The target is a Fur family transcriptional regulator from Streptosporangiaceae.

Target sequence: MYADLGEVLPRLGLRRTVPRLLILDILREQATHLSALRLHTLVSSLCETINVSTVYRNVSVMTRRGVLHSIDHAGETLFGLAVAPHHHLICRRCGTLVELPADHLSEAAAAVMACSGFAMDADGQVLSGHCRRCRHA

Starting minibinder: MESEDEEEDERIIRKLIRRLKKIIKRAENGNEPLSEEDIILIKILERYLGYDPDLHKAAIRVLRRYQ

This is the structural model for those sequences.
Amino acid sequence: MYADLGEVLPRLGLRRTVPRLLILDILREQATHLSALRLHTLVSSLCETINVSTVYRNVSVMTRRGVLHSIDHAGETLFGLAVAPHHHLICRRCGTLVELPADHLSEAAAAVMACSGFAMDADGQVLSGHCRRCRHA
Amino acid sequence: MESEDEEEDERIIRKLIRRLKKIIKRAENGNEPLSEEDIILIKILERYLGYDPDLHKAAIRVLRRYQ
């Protein structure tokens, strides 16, 4: 089902601007997480007048307002749509990124709280390992 | 900072509308196909085309070819 991405911006207190709408459309179309630099490359192919500082500023504000979320991968910050709470699994060998529903770590989070008193964030964790293909190597 | 974002957005919108006027006119008159990129831009800017009713109608006619 195709969601109207433009409606998320005013719900979260942001104006609908062309840079924001292009960033959202690209992330929806690619269905993945991208660096600000990669986003700028794709945005500039559609509208060359949008510079990299505009992209950095907008992904930052959209992340703070919950439109996007970010993960760290291979020394880069990557941004994606915050459509549902989730965590990420990253294969250290091939770099494959997999989304894990947030509730799949609920028992682990409860154990961490019980053992250490530490309250894990409910989403946004990045777990490293080996994907199905790479774990047999 | 918000006022700078608004001014930047208005500048971007004006430049894109000028570009889209040419593209829509060529597509309507010459039966030239729109690129996927042009379709995306027209859809994003559709709400701003209302200032030019003839251009807005032309955009709708052209987009119907790809619906």

All structures and binding outcomes described here are computed predictions, not measurements.

The first variant combines I12E and R47F. I12, in the binder's first helix, packs against target V18, P19 and I50, while R47, in the second, lies near the like-charged target R16. Predicted binding is sharply reduced, and the model cannot place the binder reliably. A carboxylate in that greasy patch is a likely culprit, though the swaps are not separated.

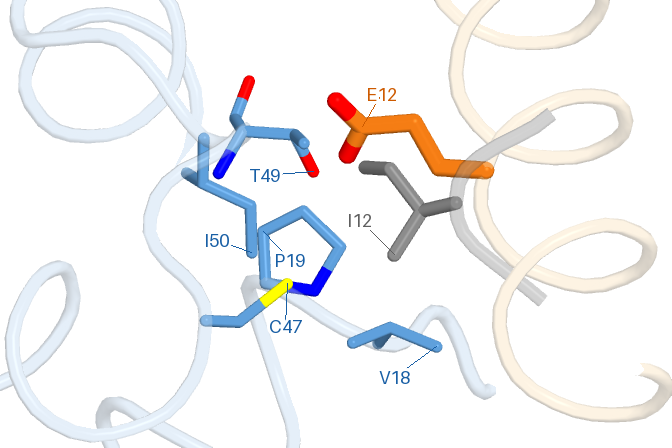
I12E beside target V18, P19, C47, T49 and I50, with the old side chain gray, the new one orange and target residues blue. The close-ups each come from a single predicted structure, whose polar contacts are dashed; the discussion ignores those that don't recur across predictions.

Next come D9Y, I12W and I44L. D9 touches target T17 and hydrogen-bonds to the V18 backbone, I12 fills the patch beside it, and I44 rests on target L21 and L22. The set is predicted to be strongly deleterious, with no dependable pose. Tyrosine may be unable to reproduce the backbone bond, or tryptophan may crowd the patch.

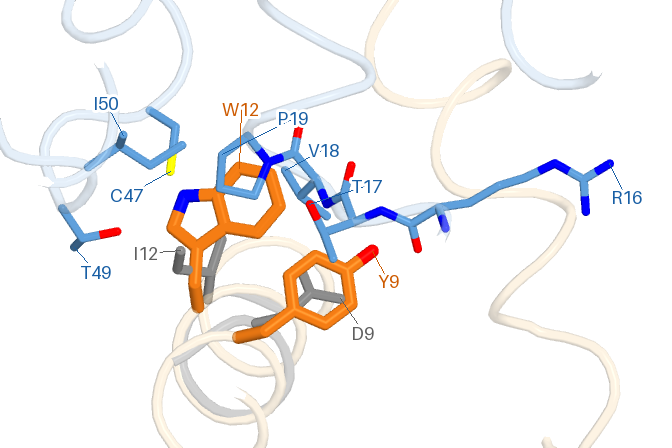
I12W and D9Y, overlaid on the earlier pose, with target R16 to P19, C47, T49 and I50.

I12Y and I44F replace the same two isoleucines, one on target V18, P19 and I50, the other on L21 and L22. Predicted binding is greatly improved, and this variant becomes the baseline. Y12 keeps the old contacts and adds target C47 and T49, while F44 adds V18. The binder shifts, giving up the salt bridges of its D5, and its R19 gains a hydrogen bond to the target S45 backbone. The rings probably cover the hydrophobic surface more fully, though neither can be credited alone.

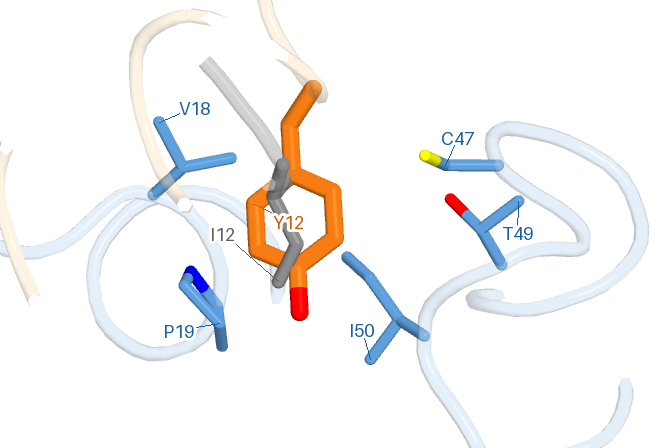
I12Y among target V18, P19, C47, T49 and I50.

E2L, Y12H and E37K alter the binder's contacts with target R15, the patch around P19, and L46, respectively. Predicted binding is reduced. H12 keeps the tyrosine's partners and even hydrogen-bonds to target T49, but L2 lets go and K37 only grazes S45 and L46. The cost may lie in those losses or in the smaller, more polar ring.

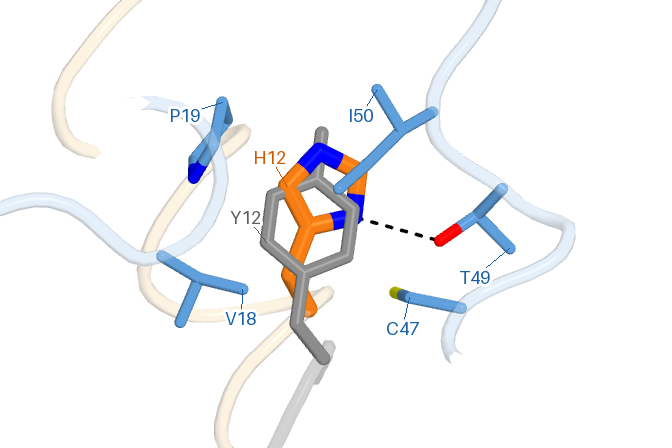
Y12H with target V18, P19, C47, T49 and I50.

In the baseline, K15 lies on target T49, E36 hydrogen-bonds to Q30, and K43 forms a salt bridge with E29. Swapping them as K15A, E36D and K43D is predicted to be highly deleterious. None of the shorter side chains holds a steady contact, and the pose moves. Aspartate at 43 also brings negative charge toward target E29, which plausibly adds to the penalty.

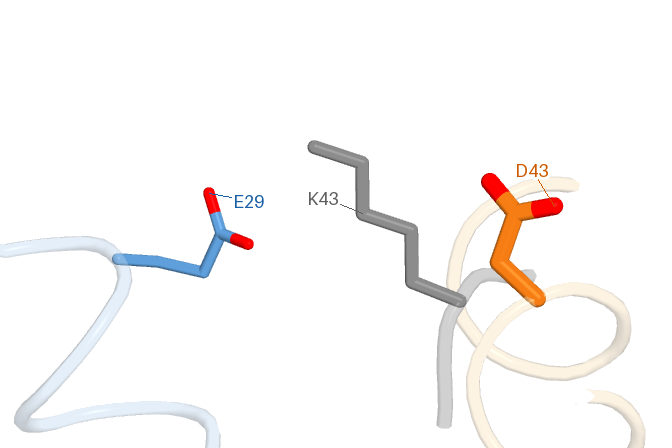
K43D and target E29.

Another variant carries D9Y, E36N and F44W, where the old residues engage target T17 and V18, Q30, and the V18, L21 and L22 surface, respectively. Predicted binding is much reduced, and no credible complex emerges. Tryptophan may be too large here, but D9Y is equally suspect, having now appeared in both variants that pair it with a tryptophan and lose the pose.

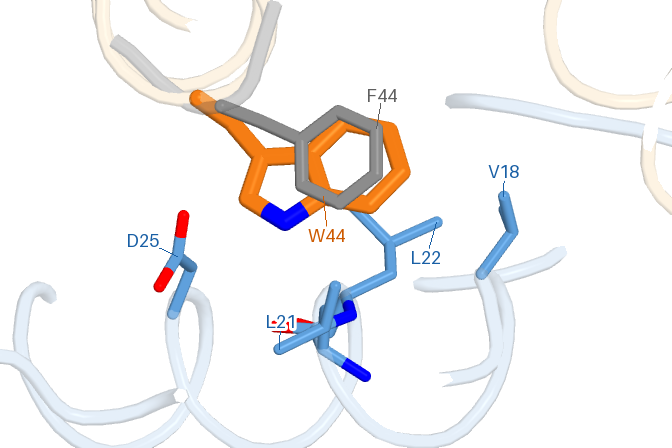
F44W, overlaid on the earlier pose, with target V18, L21, L22 and D25.

D9Q changes the residue bonded to the target V18 backbone, and Y48M changes one that only brushes V18 and L21. The pair is predicted to be strongly deleterious. Q9 keeps the hydrogen bond but stops packing on V18, M48 stays marginal, and the binder shifts. These modest changes hardly explain so large a drop, although aspartate's charge or short reach may matter.

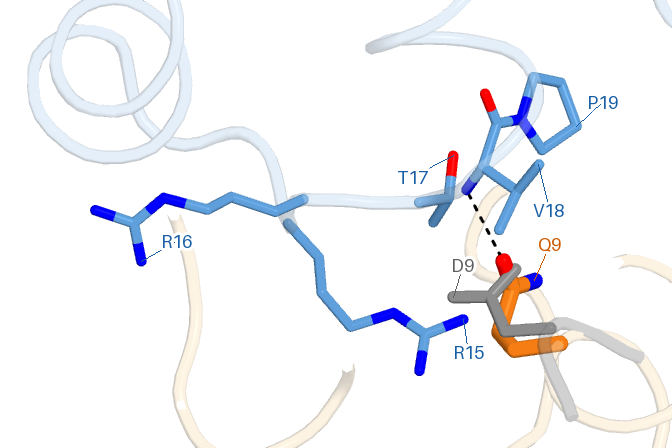
D9Q beside target R15 through P19.

R19L is tried with F44L. Binder R19 hydrogen-bonds to the backbone of target S45 and L46, and F44 covers V18, L21 and L22. Here predicted binding is greatly reduced, leaving no trustworthy pose. A leucine side chain cannot donate those bonds at 19, and presumably covers less surface than the ring at 44.

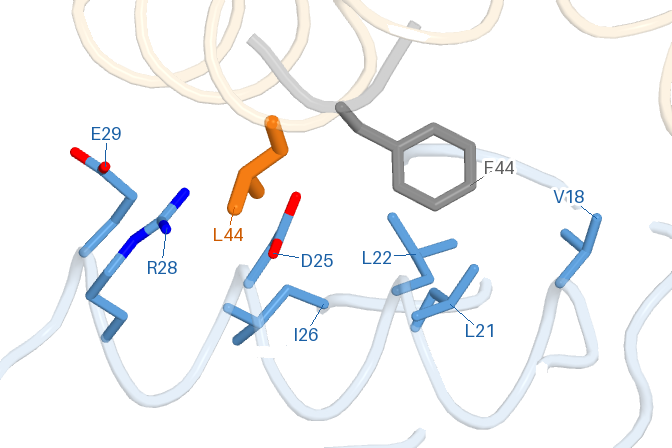
F44L, overlaid on the earlier pose, with target V18, L21, L22, D25, I26, R28 and E29.

I13L and E37N affect residues that pack on target V18 and L46, respectively. Together they are predicted to be deleterious. Both contacts survive, and N37 adds a hydrogen bond to target S45, so the local picture offers little explanation. The pose does shift, taking the binder's E36 and I40 off target Q30 and E29.

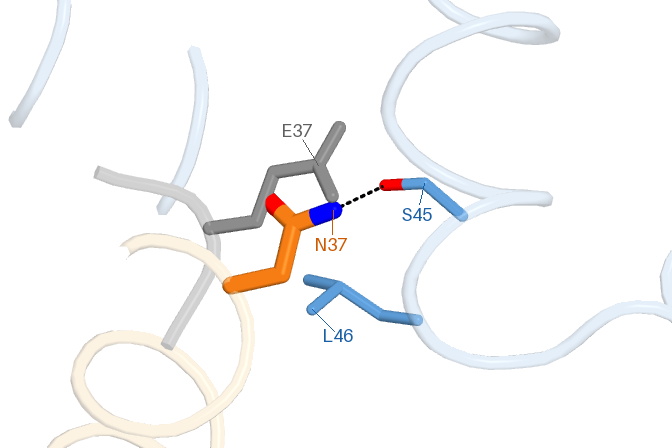
E37N next to target S45 and L46.

Y12S, K43D and F44H change both of the binder's central aromatics, which flank target V18, along with its salt bridge to E29. Predicted binding is severely reduced, and the placement becomes uncertain. Smaller polar side chains probably leave the hydrophobic surface poorly covered, while D43 again risks repulsion.

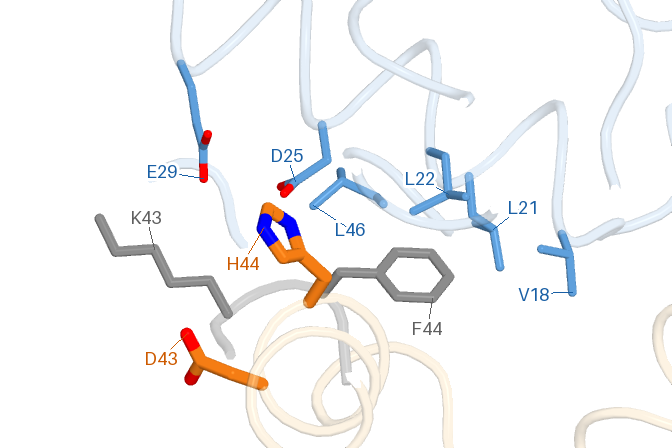
F44H and K43D with target V18, L21, L22, D25, E29 and L46.

I40R is paired with R47K. I40 packs on target E29 and L46, while R47 touches L21 and forms a salt bridge with D25, near R16. The variant is predicted to be deleterious. K47 bridges to both target D25 and E29, though close to R28, but R40 makes only glancing contact with S45 and L46. Lost packing at 40 may outweigh the extra charge pair.

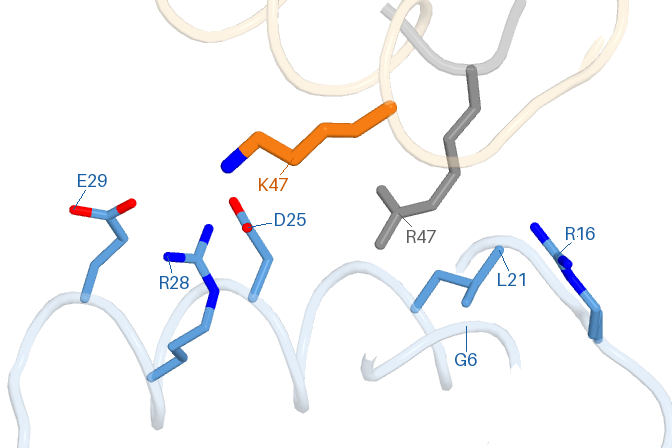
R47K with target G6, R16, L21, D25, R28 and E29.

With E2L, E37D and F44I, the residues replaced are those touching target R15, L46, and the V18, L21 and L22 surface. Predicted binding is far reduced, with no reliable docking. The starting design holds a pose with I44, so losing the ring is unlikely to be the whole story; the other swaps, or the combination with Y12, may contribute.

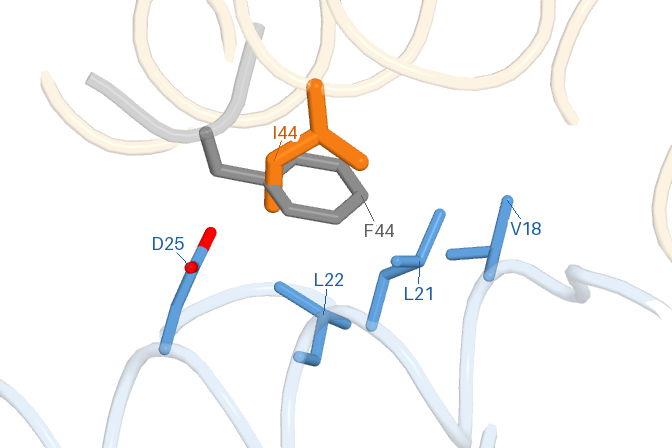
F44I against target V18, L21, L22 and D25.

K15E, I40F and Y48H come next. K15 rests on target T49, I40 on E29 and L46, and Y48 sits loosely by V18 and L21. Predicted binding is improved, and all three swaps enter the baseline. E15 hydrogen-bonds to target T49 and the backbone of E48 and T49, despite the nearby E48 charge. F40 extends onto target D25 and I26. H48 packs on L21 and bonds to D25, while its backbone bonds to R16. This broader fit apparently outweighs losing the salt bridge from binder K43.

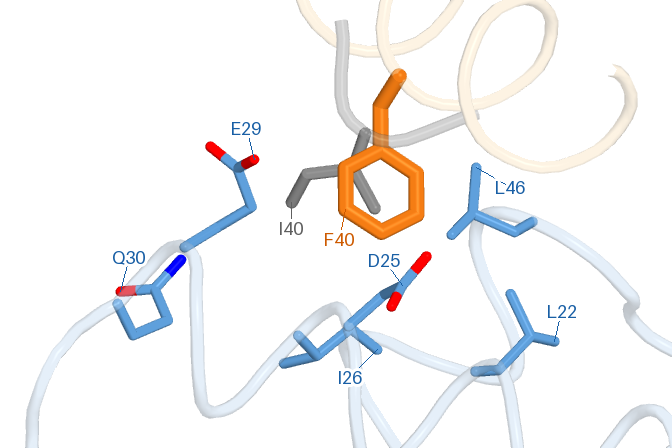
I40F among target L22, D25, I26, E29, Q30 and L46.

D9E lengthens the side chain on target T17 and V18, and R47G removes one that now bridges to D25 and packs on R28. The combination is predicted to be deleterious. E9 preserves the aspartate's contacts, whereas G47 makes no lasting ones. The missing salt bridge and glycine's poor helix propensity are likely reasons, though the extra length at 9 could also count.

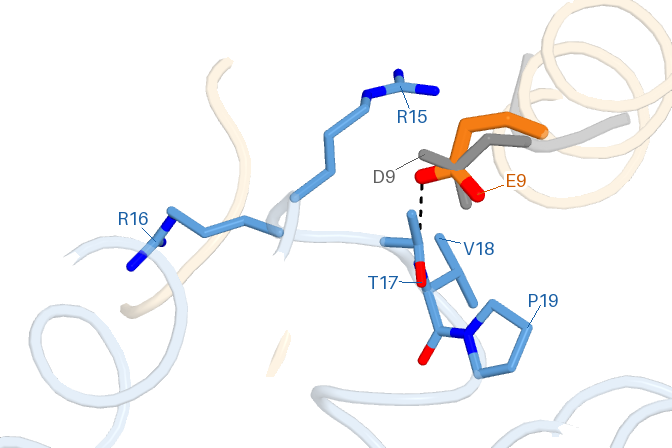
D9E beside target R15 through P19.

M1A changes a residue with no stable target contact, and E15K reverses the charge of the one bonded to the target's E48 and T49 loop. Predicted binding is essentially unchanged, so the baseline stays. K15 trades the hydrogen bonds for a salt bridge with target E48, apparently an even exchange. This suggests that the earlier gain came mainly from F40, H48 or both.

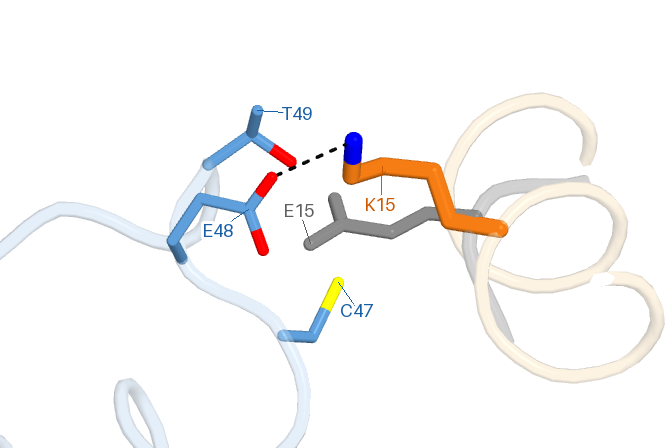
E15K with target C47, E48 and T49.

M1G, at the same free terminus, accompanies Y12K, which replaces the ring lying across target V18, P19, C47, T49 and I50. Predicted binding is reduced. K12 retains those contacts except T49, and binder L16 comes off V18. Since residue 1 makes no steady contact, position 12 is probably responsible, a flexible charged chain being a poor substitute for the ring.

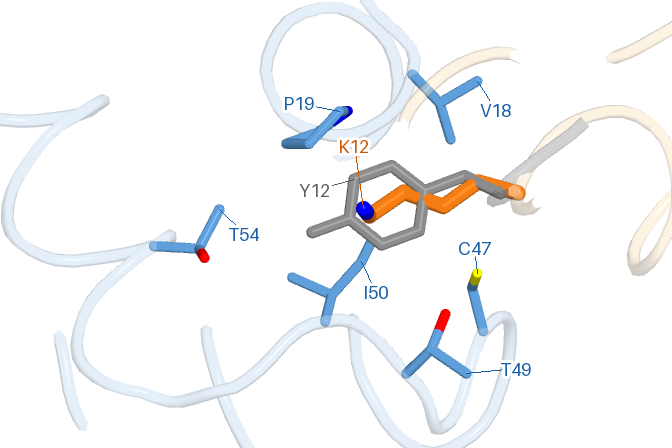
Y12K with target V18, P19, C47, T49, I50 and T54.

The best design carries I12Y, K15E, I40F, I44F and Y48H. Its modelled interface is confident, and its predicted binding is greatly improved over the start.

Final sequence: MESEDEEEDERYIRELIRRLKKIIKRAENGNEPLSEEDIFLIKFLERHLGYDPDLHKAAIRVLRRYQ

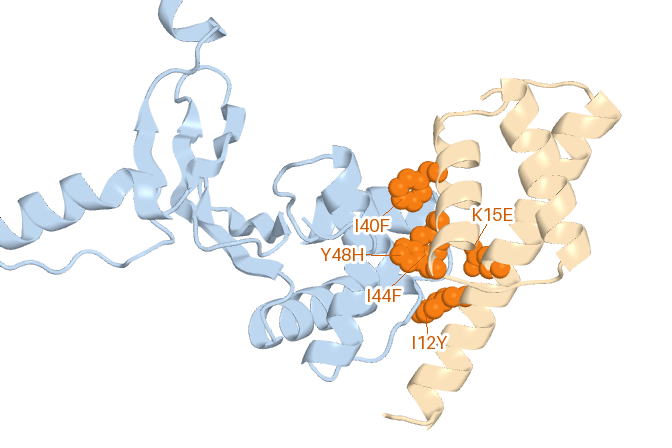
The final complex, with the target pale blue, the binder pale orange and side chains that differ from the start as orange spheres.

For this target, the predictions favor aromatic cover of the hydrophobic surface: binder Y12 over target V18, P19, C47 and I50, F44 on L21 and L22, and F40 between I26 and L46, supported by binder I13 and L16 on V18. Around these, they favor polar anchors, with binder D9 and R19 bonding to target backbone and R47 and H48 engaging target D25. Binder position 15 accepts either glutamate or lysine. Most swaps are tested in groups, so the cautions are tentative, but the predictions argue against small or charged residues at binder position 12, tryptophan at 12 or 44, giving up F44, replacing D9 or R19, an acid at 43 and glycine at 47.